# Mutating an antibody Fv against a DUF5615 protein

The target is a DUF5615 domain-containing protein from Cyanobacteriota. The site combines charged helical surfaces with a loop rich in glycine and leucine.

Target sequence: MKFLIDEDLSPNVARHLCEKLLLDAVAVRDRGLLGVNDRQILEYAFNEDRILITANICDFEKFASEVEVHAGIVFIQEGDLLRNEQIEICIQAVGLIQQEIENDGDMINRVLYISLDGTKELKTLP

Starting Fv: VH: QVQLVQSGAEVKKPGASVKVSCKASGYTFTEYQINWMRQAPGQGLEWMGWINPPFGNPTYADKFQGRVTFTLDTSISTAYMELSRLRSDDTAVYYCARNGFRGPDEDDRDIWGQGTLVTVSS VL: DVVMTQSPLSLPVTLGQPASISCRSSQSLDESRGYTAVHWYLQKPGQSPQLLIYEISNRASGVPDRFSGSGSGTDFTLKISRVEAEDVGVYYCMQEAGRTYTFGQGTKLEIK

Predicted structure:
Amino acid sequence: MKFLIDEDLSPNVARHLCEKLLLDAVAVRDRGLLGVNDRQILEYAFNEDRILITANICDFEKFASEVEVHAGIVFIQEGDLLRNEQIEICIQAVGLIQQEIENDGDMINRVLYISLDGTKELKTLP
Amino acid sequence: QVQLVQSGAEVKKPGASVKVSCKASGYTFTEYQINWMRQAPGQGLEWMGWINPPFGNPTYADKFQGRVTFTLDTSISTAYMELSRLRSDDTAVYYCARNGFRGPDEDDRDIWGQGTLVTVSS
Amino acid sequence: DVVMTQSPLSLPVTLGQPASISCRSSQSLDESRGYTAVHWYLQKPGQSPQLLIYEISNRASGVPDRFSGSGSGTDFTLKISRVEAEDVGVYYCMQEAGRTYTFGQGTKLEIK
């Protein structure tokens, strides 16, 4: 499974996922995507088969509801996490997605809401 | 092996334009943002803006909005900065750089061109 | 507008002695809007700038461990535990805030 880390999160999240968890993760800030509009980011993520991780729920929730298909989105509910907290919550999200895939699920047209307090909800959108 | 090589020094008169090239090698040009900075003689670094090769979308610092244009030629892995209506206070060394603030991985390193001196004098 | 203010602007140092450079942001980096970070660069005489420290305290590849960074809020510091002749140049802090970059004015380090 592959990930795209949105511009509102530290790009070191992607490095941690790559180096410690051996996952394919890239950051918007490191992939020449900084300042690209959110619709194009969601389309880029789908075309690369990457689950988008973002704290920008308002814009991406809207765009996810309007597209026919996307590769999945993780919505971090806190907007003010420190870098280490962003890493911690992303590790939790990856674990949940790994369990979903092991149970013959996927993230296509699905969104995962997650917070540090342990709140989590996986929904279909659109 | 990863490098950005800029075009040579230029001397221009006030009111002219200059176009500086920045050729990338040793990495996949279309995957990384290119930043432009300048440094006037004896002065500090100043950010001018960036361009994203995947979409060719530029962002310009407010100071340069309306005078600077960033472009790409992806077929030769080259970025361009064009500054118009030059003034004597545009005399500076102009740098291109690949954005890379994220640690030791060679694919993510911060890489700067060698700089291009542009002299604007009457 | 964000302004990064460096202190001192000129820093003569004896070889082998420590050095410290301060950088102050006009706005706290703890603001919750978007990604923000402070980085440190060295521009050696006649060279392009090179990254020393990214995201406050992380050394870039190939940077000796005598360089360290720290700070929070509005106040950030670069320290050199023992200055060597190769450390001569101009040091810049830089704030990455959202989609923009802002450099400090630079600190010229010289061996006295």
């Amino acid at each position: 499974m592959k990930f795209l880390i949105d511009e509102d999160l530290s790009p070191n999240v992607a490095r941690h996922l790559c180096e410690k968890l051996l996952l394919d993760a890239v950051a918007v800030r490191d992939r020449g995507l900084l300042g690209v509009n959110d619709r194009q980011i969601l389309e880029y993520a789908f075309n690369e088969d990457r689950i988008l991780i973002t704290a920008n729920i308002c814009d991406f929730e809207k765009f996810a509801s309007e597209v026919e298909v996307h590769a999945g989105i993780v919505f971090i509910q806190e907007g003010d996490l420190l870098r280490n907290e962003q890493i911690e919550i992303c590790i939790q999200a990856v674990g949940l997605i790994q369990q979903e895939i092991e149970n013959d699920g996927d993230m296509i047209n699905r969104v995962l809401y997650i917070s540090l307090d342990g709140t989590k909800e996986l929904k279909t959108l659109p | 092996q990863v490098q950005l090589v800029q075009s040579g020094a230029e001397v221009k008169k006030p009111g002219a334009s200059v176009k500086v090239s920045c050729k990338a090698s040793g990495y996949t040009f279309t995957e990384y943002q290119i930043n432009w900075m300048r440094q006037a003689p004896g002065q500090g670094l100043e950010w001018m803006g960036w361009i994203n090769p995947p979409f060719g979308n530029p962002t310009y610092a407010d100071k340069f909005q309306g005078r600077v244009t960033f472009t790409l030629d992806t077929s030769i892995s080259t970025a361009y900065m064009e500054l118009s209506r030059l003034r004597s206070d545009d005399t500076a060394v102009y740098y291109c750089a690949r954005n890379g603030f994220r640690g030791p991985d060679e694919d993510d390193r911060d890489i700067w061109g060698q700089g291009t001196l542009v002299t604007v004098s009457s | 507008d964000v302004v990064m203010t460096q202190s001192p602007l000129s820093l003569p140092v004896t070889l082998g002695q420590p050095a410290s450079i301060s950088c102050r942001s006009s706005q706290s980096l703890d603001e919750s809007r978007g990604y923000t970070a402070v980085h440190w660069y060295l521009q050696k005489p006649g060279q392009s700038p090179q990254l020393l420290i990214y995201e406050i305290s992380n050394r870039a590849s190939g940077v000796p461990d005598r360089f360290s960074g720290s700070g929070s809020g509005t106040d950030f510091t670069l320290k050199i535990s023992r200055v060597e002749a190769e450390d001569v140049g101009v040091y810049y802090c830089m704030q990455e805030a959202g989609r923009t970059y802002t450099f400090g004015q630079g600190t010229k380090l010289e061996i006295k």

HC and LC mark the binder's heavy and light chains, each numbered sequentially rather than by an antibody scheme. At the start, CDR-H2 lies against target G32 to V36, while the light chain pairs charges with target E7, R29 and R83. All structures and binding changes here come from a predictive model, not from measurement.

## Round 1: HC N52Q, LC Y35L

Introduce HC N52Q and LC Y35L, and the result is a steep decline in predicted binding. In the baseline, HC N52 hydrogen-bonds to the backbone of target L34, and LC Y35 rests against target S10, P11 and R29. The variant cannot be placed reliably. A longer amide may miss the backbone, or leucine may cover less than the ring does.

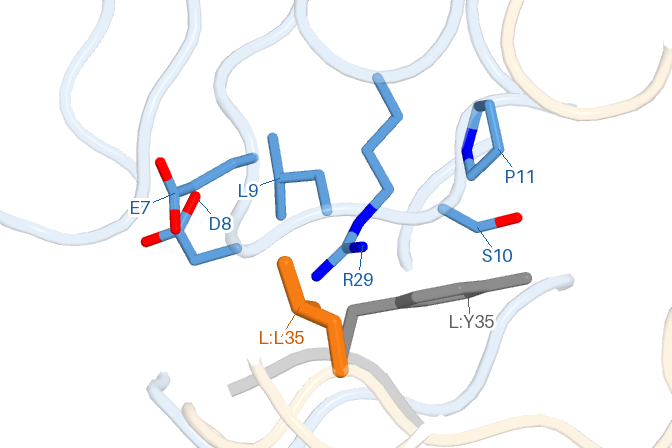
LC Y35L overlaid on the baseline pose near target S10, P11 and R29, with the old side chain gray, the new one orange and target residues blue. Each close-up shows one of several predicted models, with close polar atoms joined by dashes; the description keeps to bonds found in a majority of the models.

## Round 2: HC W50L, HC R102I, LC R99H

HC W50L, HC R102I and LC R99H are predicted to render the binder far less potent than the baseline. They remove a large ring beside target L34 and the salt bridges from HC R102 to target D30 and LC R99 to target E7. No dependable pose emerges, and any of these losses could be responsible.

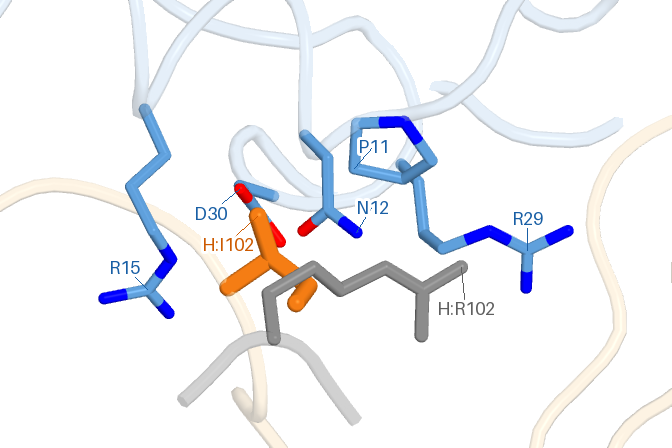
HC R102I with target P11, R15, R29 and D30.

## Round 3: HC R102D, LC R99Y

In the CDR3 loops, HC R102D with LC R99Y greatly weakens modelled binding. The same arginines are replaced, and the pose is again uncertain. Aspartate at HC 102 plausibly repels target D30, but its effect cannot be separated from the tyrosine's.

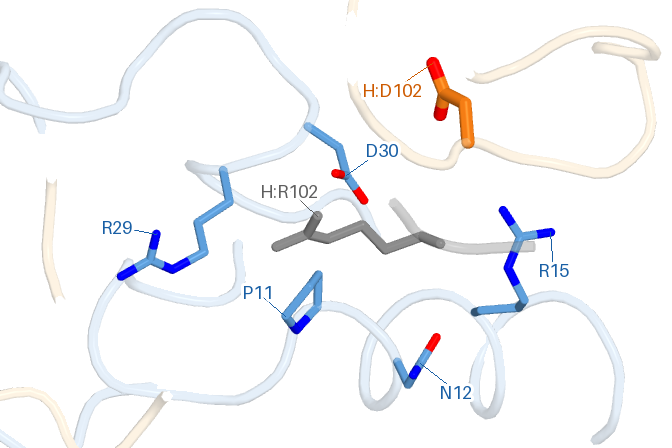
HC R102D overlaid on the baseline pose near target R15, R29 and D30.

## Round 4: HC F55N, HC D105Y

HC F55N and HC D105Y go in. Predicted verdict: loss. HC F55 normally sits against target L33, V36 and Q40, whereas HC D105 has no stable contact. The model finds no convincing placement, perhaps because a small polar amide suits that largely nonpolar patch poorly.

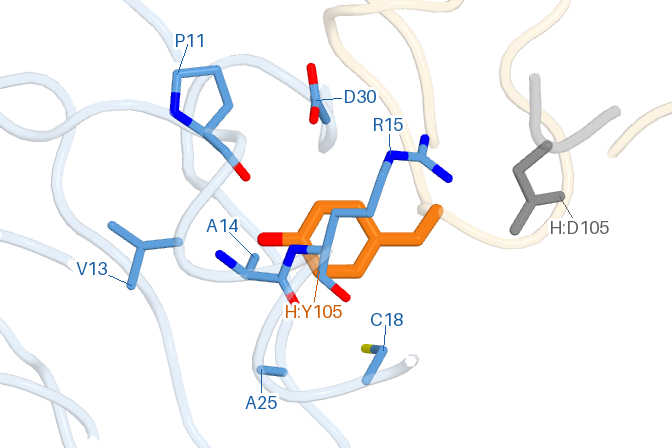
HC D105Y overlaid on the baseline pose near target R15, C18 and D30.

## Round 5: HC F55S, HC R102K, HC D105W

Our model estimates that HC F55S, HC R102K and HC D105W sharply diminish binding. Serine removes the ring beside target L33, lysine keeps the charge facing target D30 but offers fewer hydrogen bonds, and tryptophan adds bulk. Without a trustworthy pose, the cause stays open.

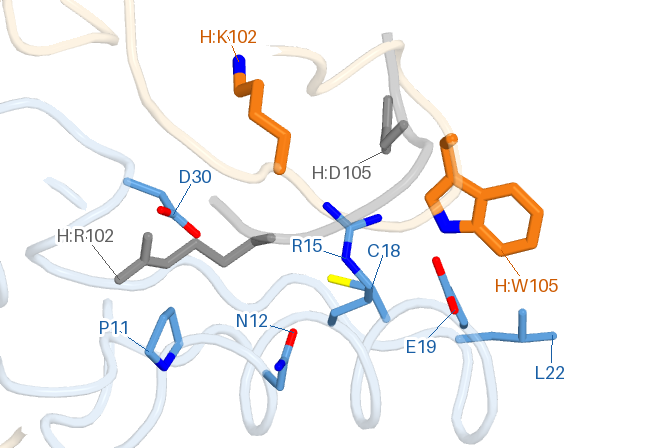
HC R102K and HC D105W overlaid on the baseline pose near target R15, E19 and D30.

## Round 6: HC F101Y, LC A97G

Introduce HC F101Y and LC A97G, and predicted binding improves. HC 101, previously without a lasting contact, now leans on target R15; aromatic rings often pair well with arginine. LC 97 holds no steady contact before or after.

Elsewhere, LC E31 gains a salt bridge to target R83, and HC R102 leaves both target P11 and the like-charged R29. Either mutation could drive these shifts, and both enter the baseline.

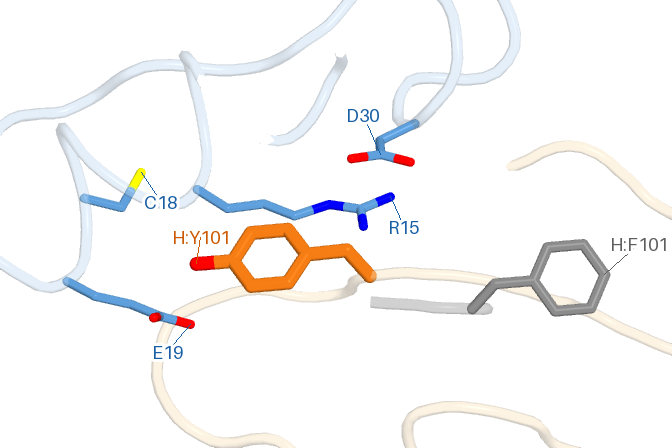
HC F101Y near target R15, E19 and D30, with the previous binder overlaid on the new pose.

## Round 7: HC E106L, LC G98Q

HC E106L with LC G98Q is expected to make the binder much less potent than the baseline. HC 106 stays unengaged, and LC 98 keeps its backbone hydrogen bond to target R29. The cost may be indirect: HC E31 loses a salt bridge to target R31, and LC R99 slips off target L34. The contacts do not show which mutation is responsible.

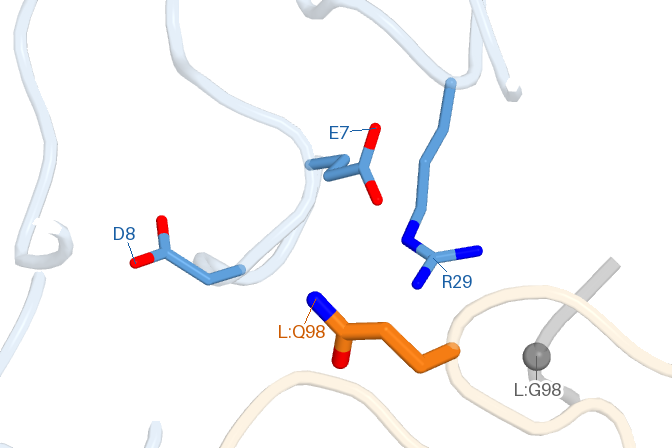
LC G98Q with target E7, D8 and R29.

## Round 8: HC E31Q, HC N57L

In CDR-H1 and CDR-H2, HC E31Q with HC N57L greatly weakens computed binding. HC Q31 gains a backbone hydrogen bond to target G32 but gives up the salt bridge to target R31. HC N57 hydrogen-bonds to the target L34 backbone, whereas leucine only grazes target G35. LC E31 also releases target R83. These polar losses probably outweigh a new contact between HC Q33 and target L34.

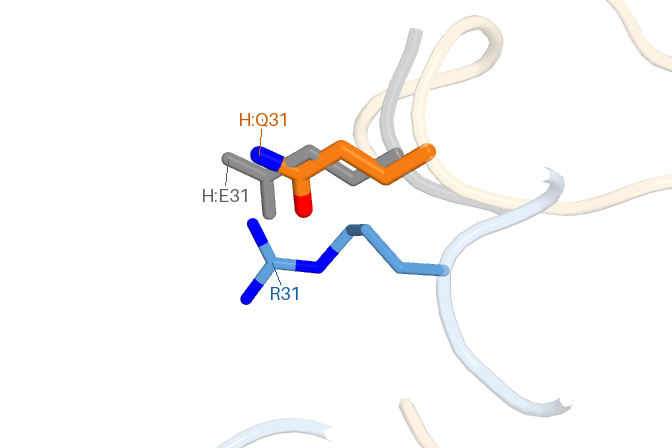
HC E31Q beside target R31.

## Round 9: HC F55K, HC P104L

Next come HC F55K and HC P104L. Predicted verdict: heavy loss. In the baseline, HC F55 covers target L33, V36, Q40 and Y44, while HC P104 brushes target E19. The variant has no reliable pose. Asparagine, serine and lysine at HC 55 all accompany declines, suggesting a need for a hydrophobic side chain, though none is tested alone.

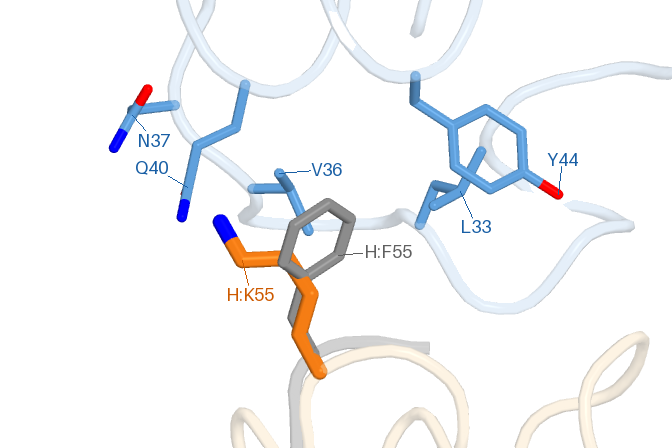
HC F55K overlaid on the baseline pose near target L33, V36, Q40 and Y44.

## Round 10: HC E31Y, LC G98Q, LC R99Y

Our model estimates that HC E31Y, LC G98Q and LC R99Y boost binding. HC Y31 lies against target R31 without the former salt bridge and adds a backbone hydrogen bond to target G32. LC Y99 replaces the salt bridge to target E7 with a hydrogen bond and still touches target L34. LC Q98 retains its backbone bond to target R29, now joined by LC G97.

HC P104 reaches target C18, while some light-chain contacts with target S10, N12 and R83 lapse. Tyrosine's broad ring and hydroxyl may compensate for the lost charge pairs. All three mutations join the baseline, so LC G98Q and LC R99Y are tolerated here despite their earlier losing combinations.

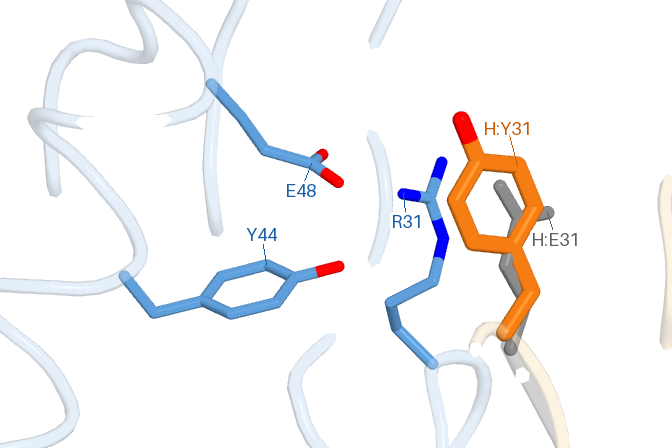
HC E31Y with target R31, Y44 and E48.

## Round 11: LC T36S, LC Y99R

Introduce LC T36S and LC Y99R, and predicted binding declines. Arginine restores the salt bridge to target E7 but lacks the tyrosine's contact with target L34. LC 36 has no persistent contact in either form. Covering that leucine may matter more than pairing charges, although the serine could act indirectly.

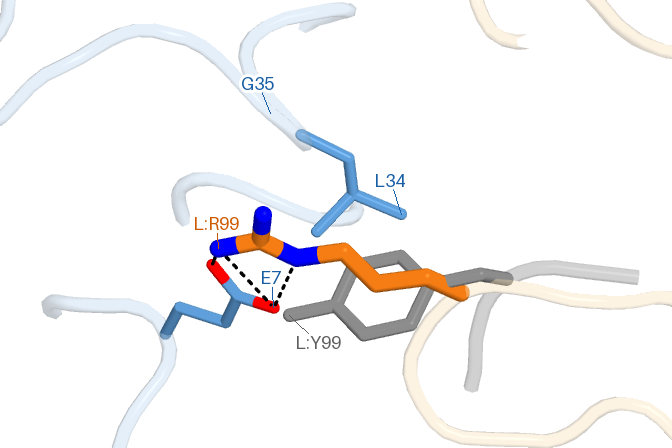
LC Y99R with target E7, L34 and G35.

## Round 12: LC L29I, LC E31D

LC L29I and LC E31D are predicted to render the binder more potent than the baseline. LC D31 keeps the salt bridge to target R83 and adds a backbone hydrogen bond to it. LC S32 now pairs backbones with target R83, and LC R33 bonds to the target D80 backbone while resting on target L82.

The shorter acid may draw CDR-L1 closer, or LC 29, still without a steady contact, may reshape the loop from within. Both mutations are kept.

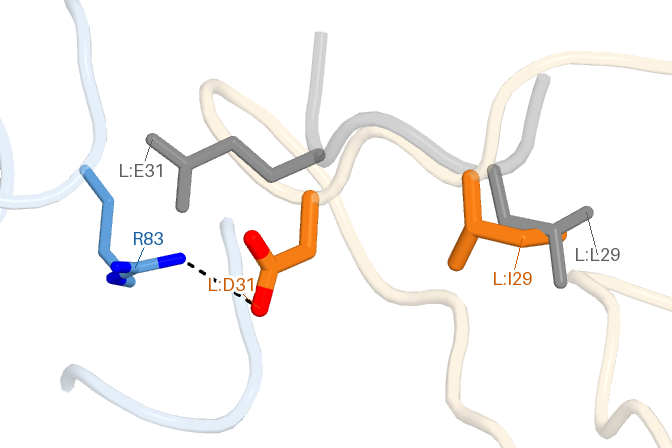
LC E31D and LC L29I with target R83.

## Round 13: HC Y31R, HC W50V, LC R33Y

Across both chains, HC Y31R, HC W50V and LC R33Y severely weaken modelled binding. The pose becomes uncertain, and each mutation has a plausible cost. HC R31 would face the like-charged target R31, HC V50 offers target L34 less surface, and LC Y33 may disrupt the hydrogen bonds to target D80 and Q86.

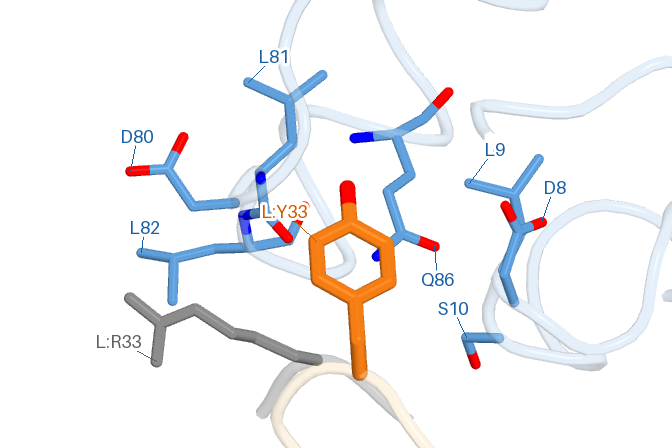
LC R33Y overlaid on the baseline pose near target D80, L82 and Q86.

## Round 14: HC Y32H, HC Q33R

HC Y32H and HC Q33R go in. Predicted verdict: loss. HC 32 remains a glancing contact. HC 33, which only skims target G32 and L34 as glutamine, now bonds to the target R29 backbone but brings positive charge near that arginine. HC Y101 moves from target R15 and E19 to V26, and HC P104 leaves target E19. Repulsion and a displaced CDR-H3 may outweigh the new bond.

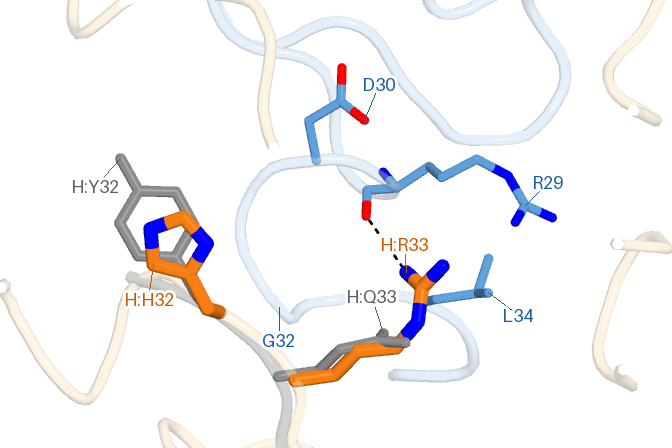
HC Q33R and HC Y32H with target R29, D30, G32 and L34.

## The resulting design

The round 12 design is the best overall, with far better predicted binding than the start. It carries HC E31Y and F101Y, plus LC L29I, E31D, A97G, G98Q and R99Y.

Final Fv: VH: QVQLVQSGAEVKKPGASVKVSCKASGYTFTYYQINWMRQAPGQGLEWMGWINPPFGNPTYADKFQGRVTFTLDTSISTAYMELSRLRSDDTAVYYCARNGYRGPDEDDRDIWGQGTLVTVSS VL: DVVMTQSPLSLPVTLGQPASISCRSSQSIDDSRGYTAVHWYLQKPGQSPQLLIYEISNRASGVPDRFSGSGSGTDFTLKISRVEAEDVGVYYCMQEGQYTYTFGQGTKLEIK

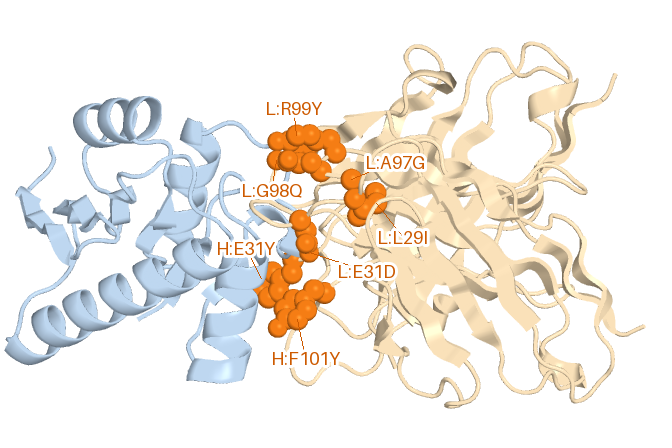
The final complex, with the target pale blue, the binder pale orange and side chains that differ from the start as orange spheres.

## What this target wants

Every round combines mutations, so single-position preferences are inferences. The predictions favor aromatic cover around target L33 and L34 from HC W50, HC F55 and LC Y99, with HC N52 bonding to the loop's backbone. They also favor tyrosines at HC 31 and HC 101 against target R31 and R15.

The preferred light chain places acids at LC 31, 55 and 96 opposite target R83, R15 and R29, respectively. LC R33 extends the interface to target D80 and L82, and the CDR-L3 backbone also holds target R29.

The predictions disfavor combinations that put polar residues at HC 55, shrink HC W50, alter HC N52 and LC Y35, or add arginine beside target R29 or R31. Replacing HC R102 also accompanies large early losses, although it is not among the final design's main contacts.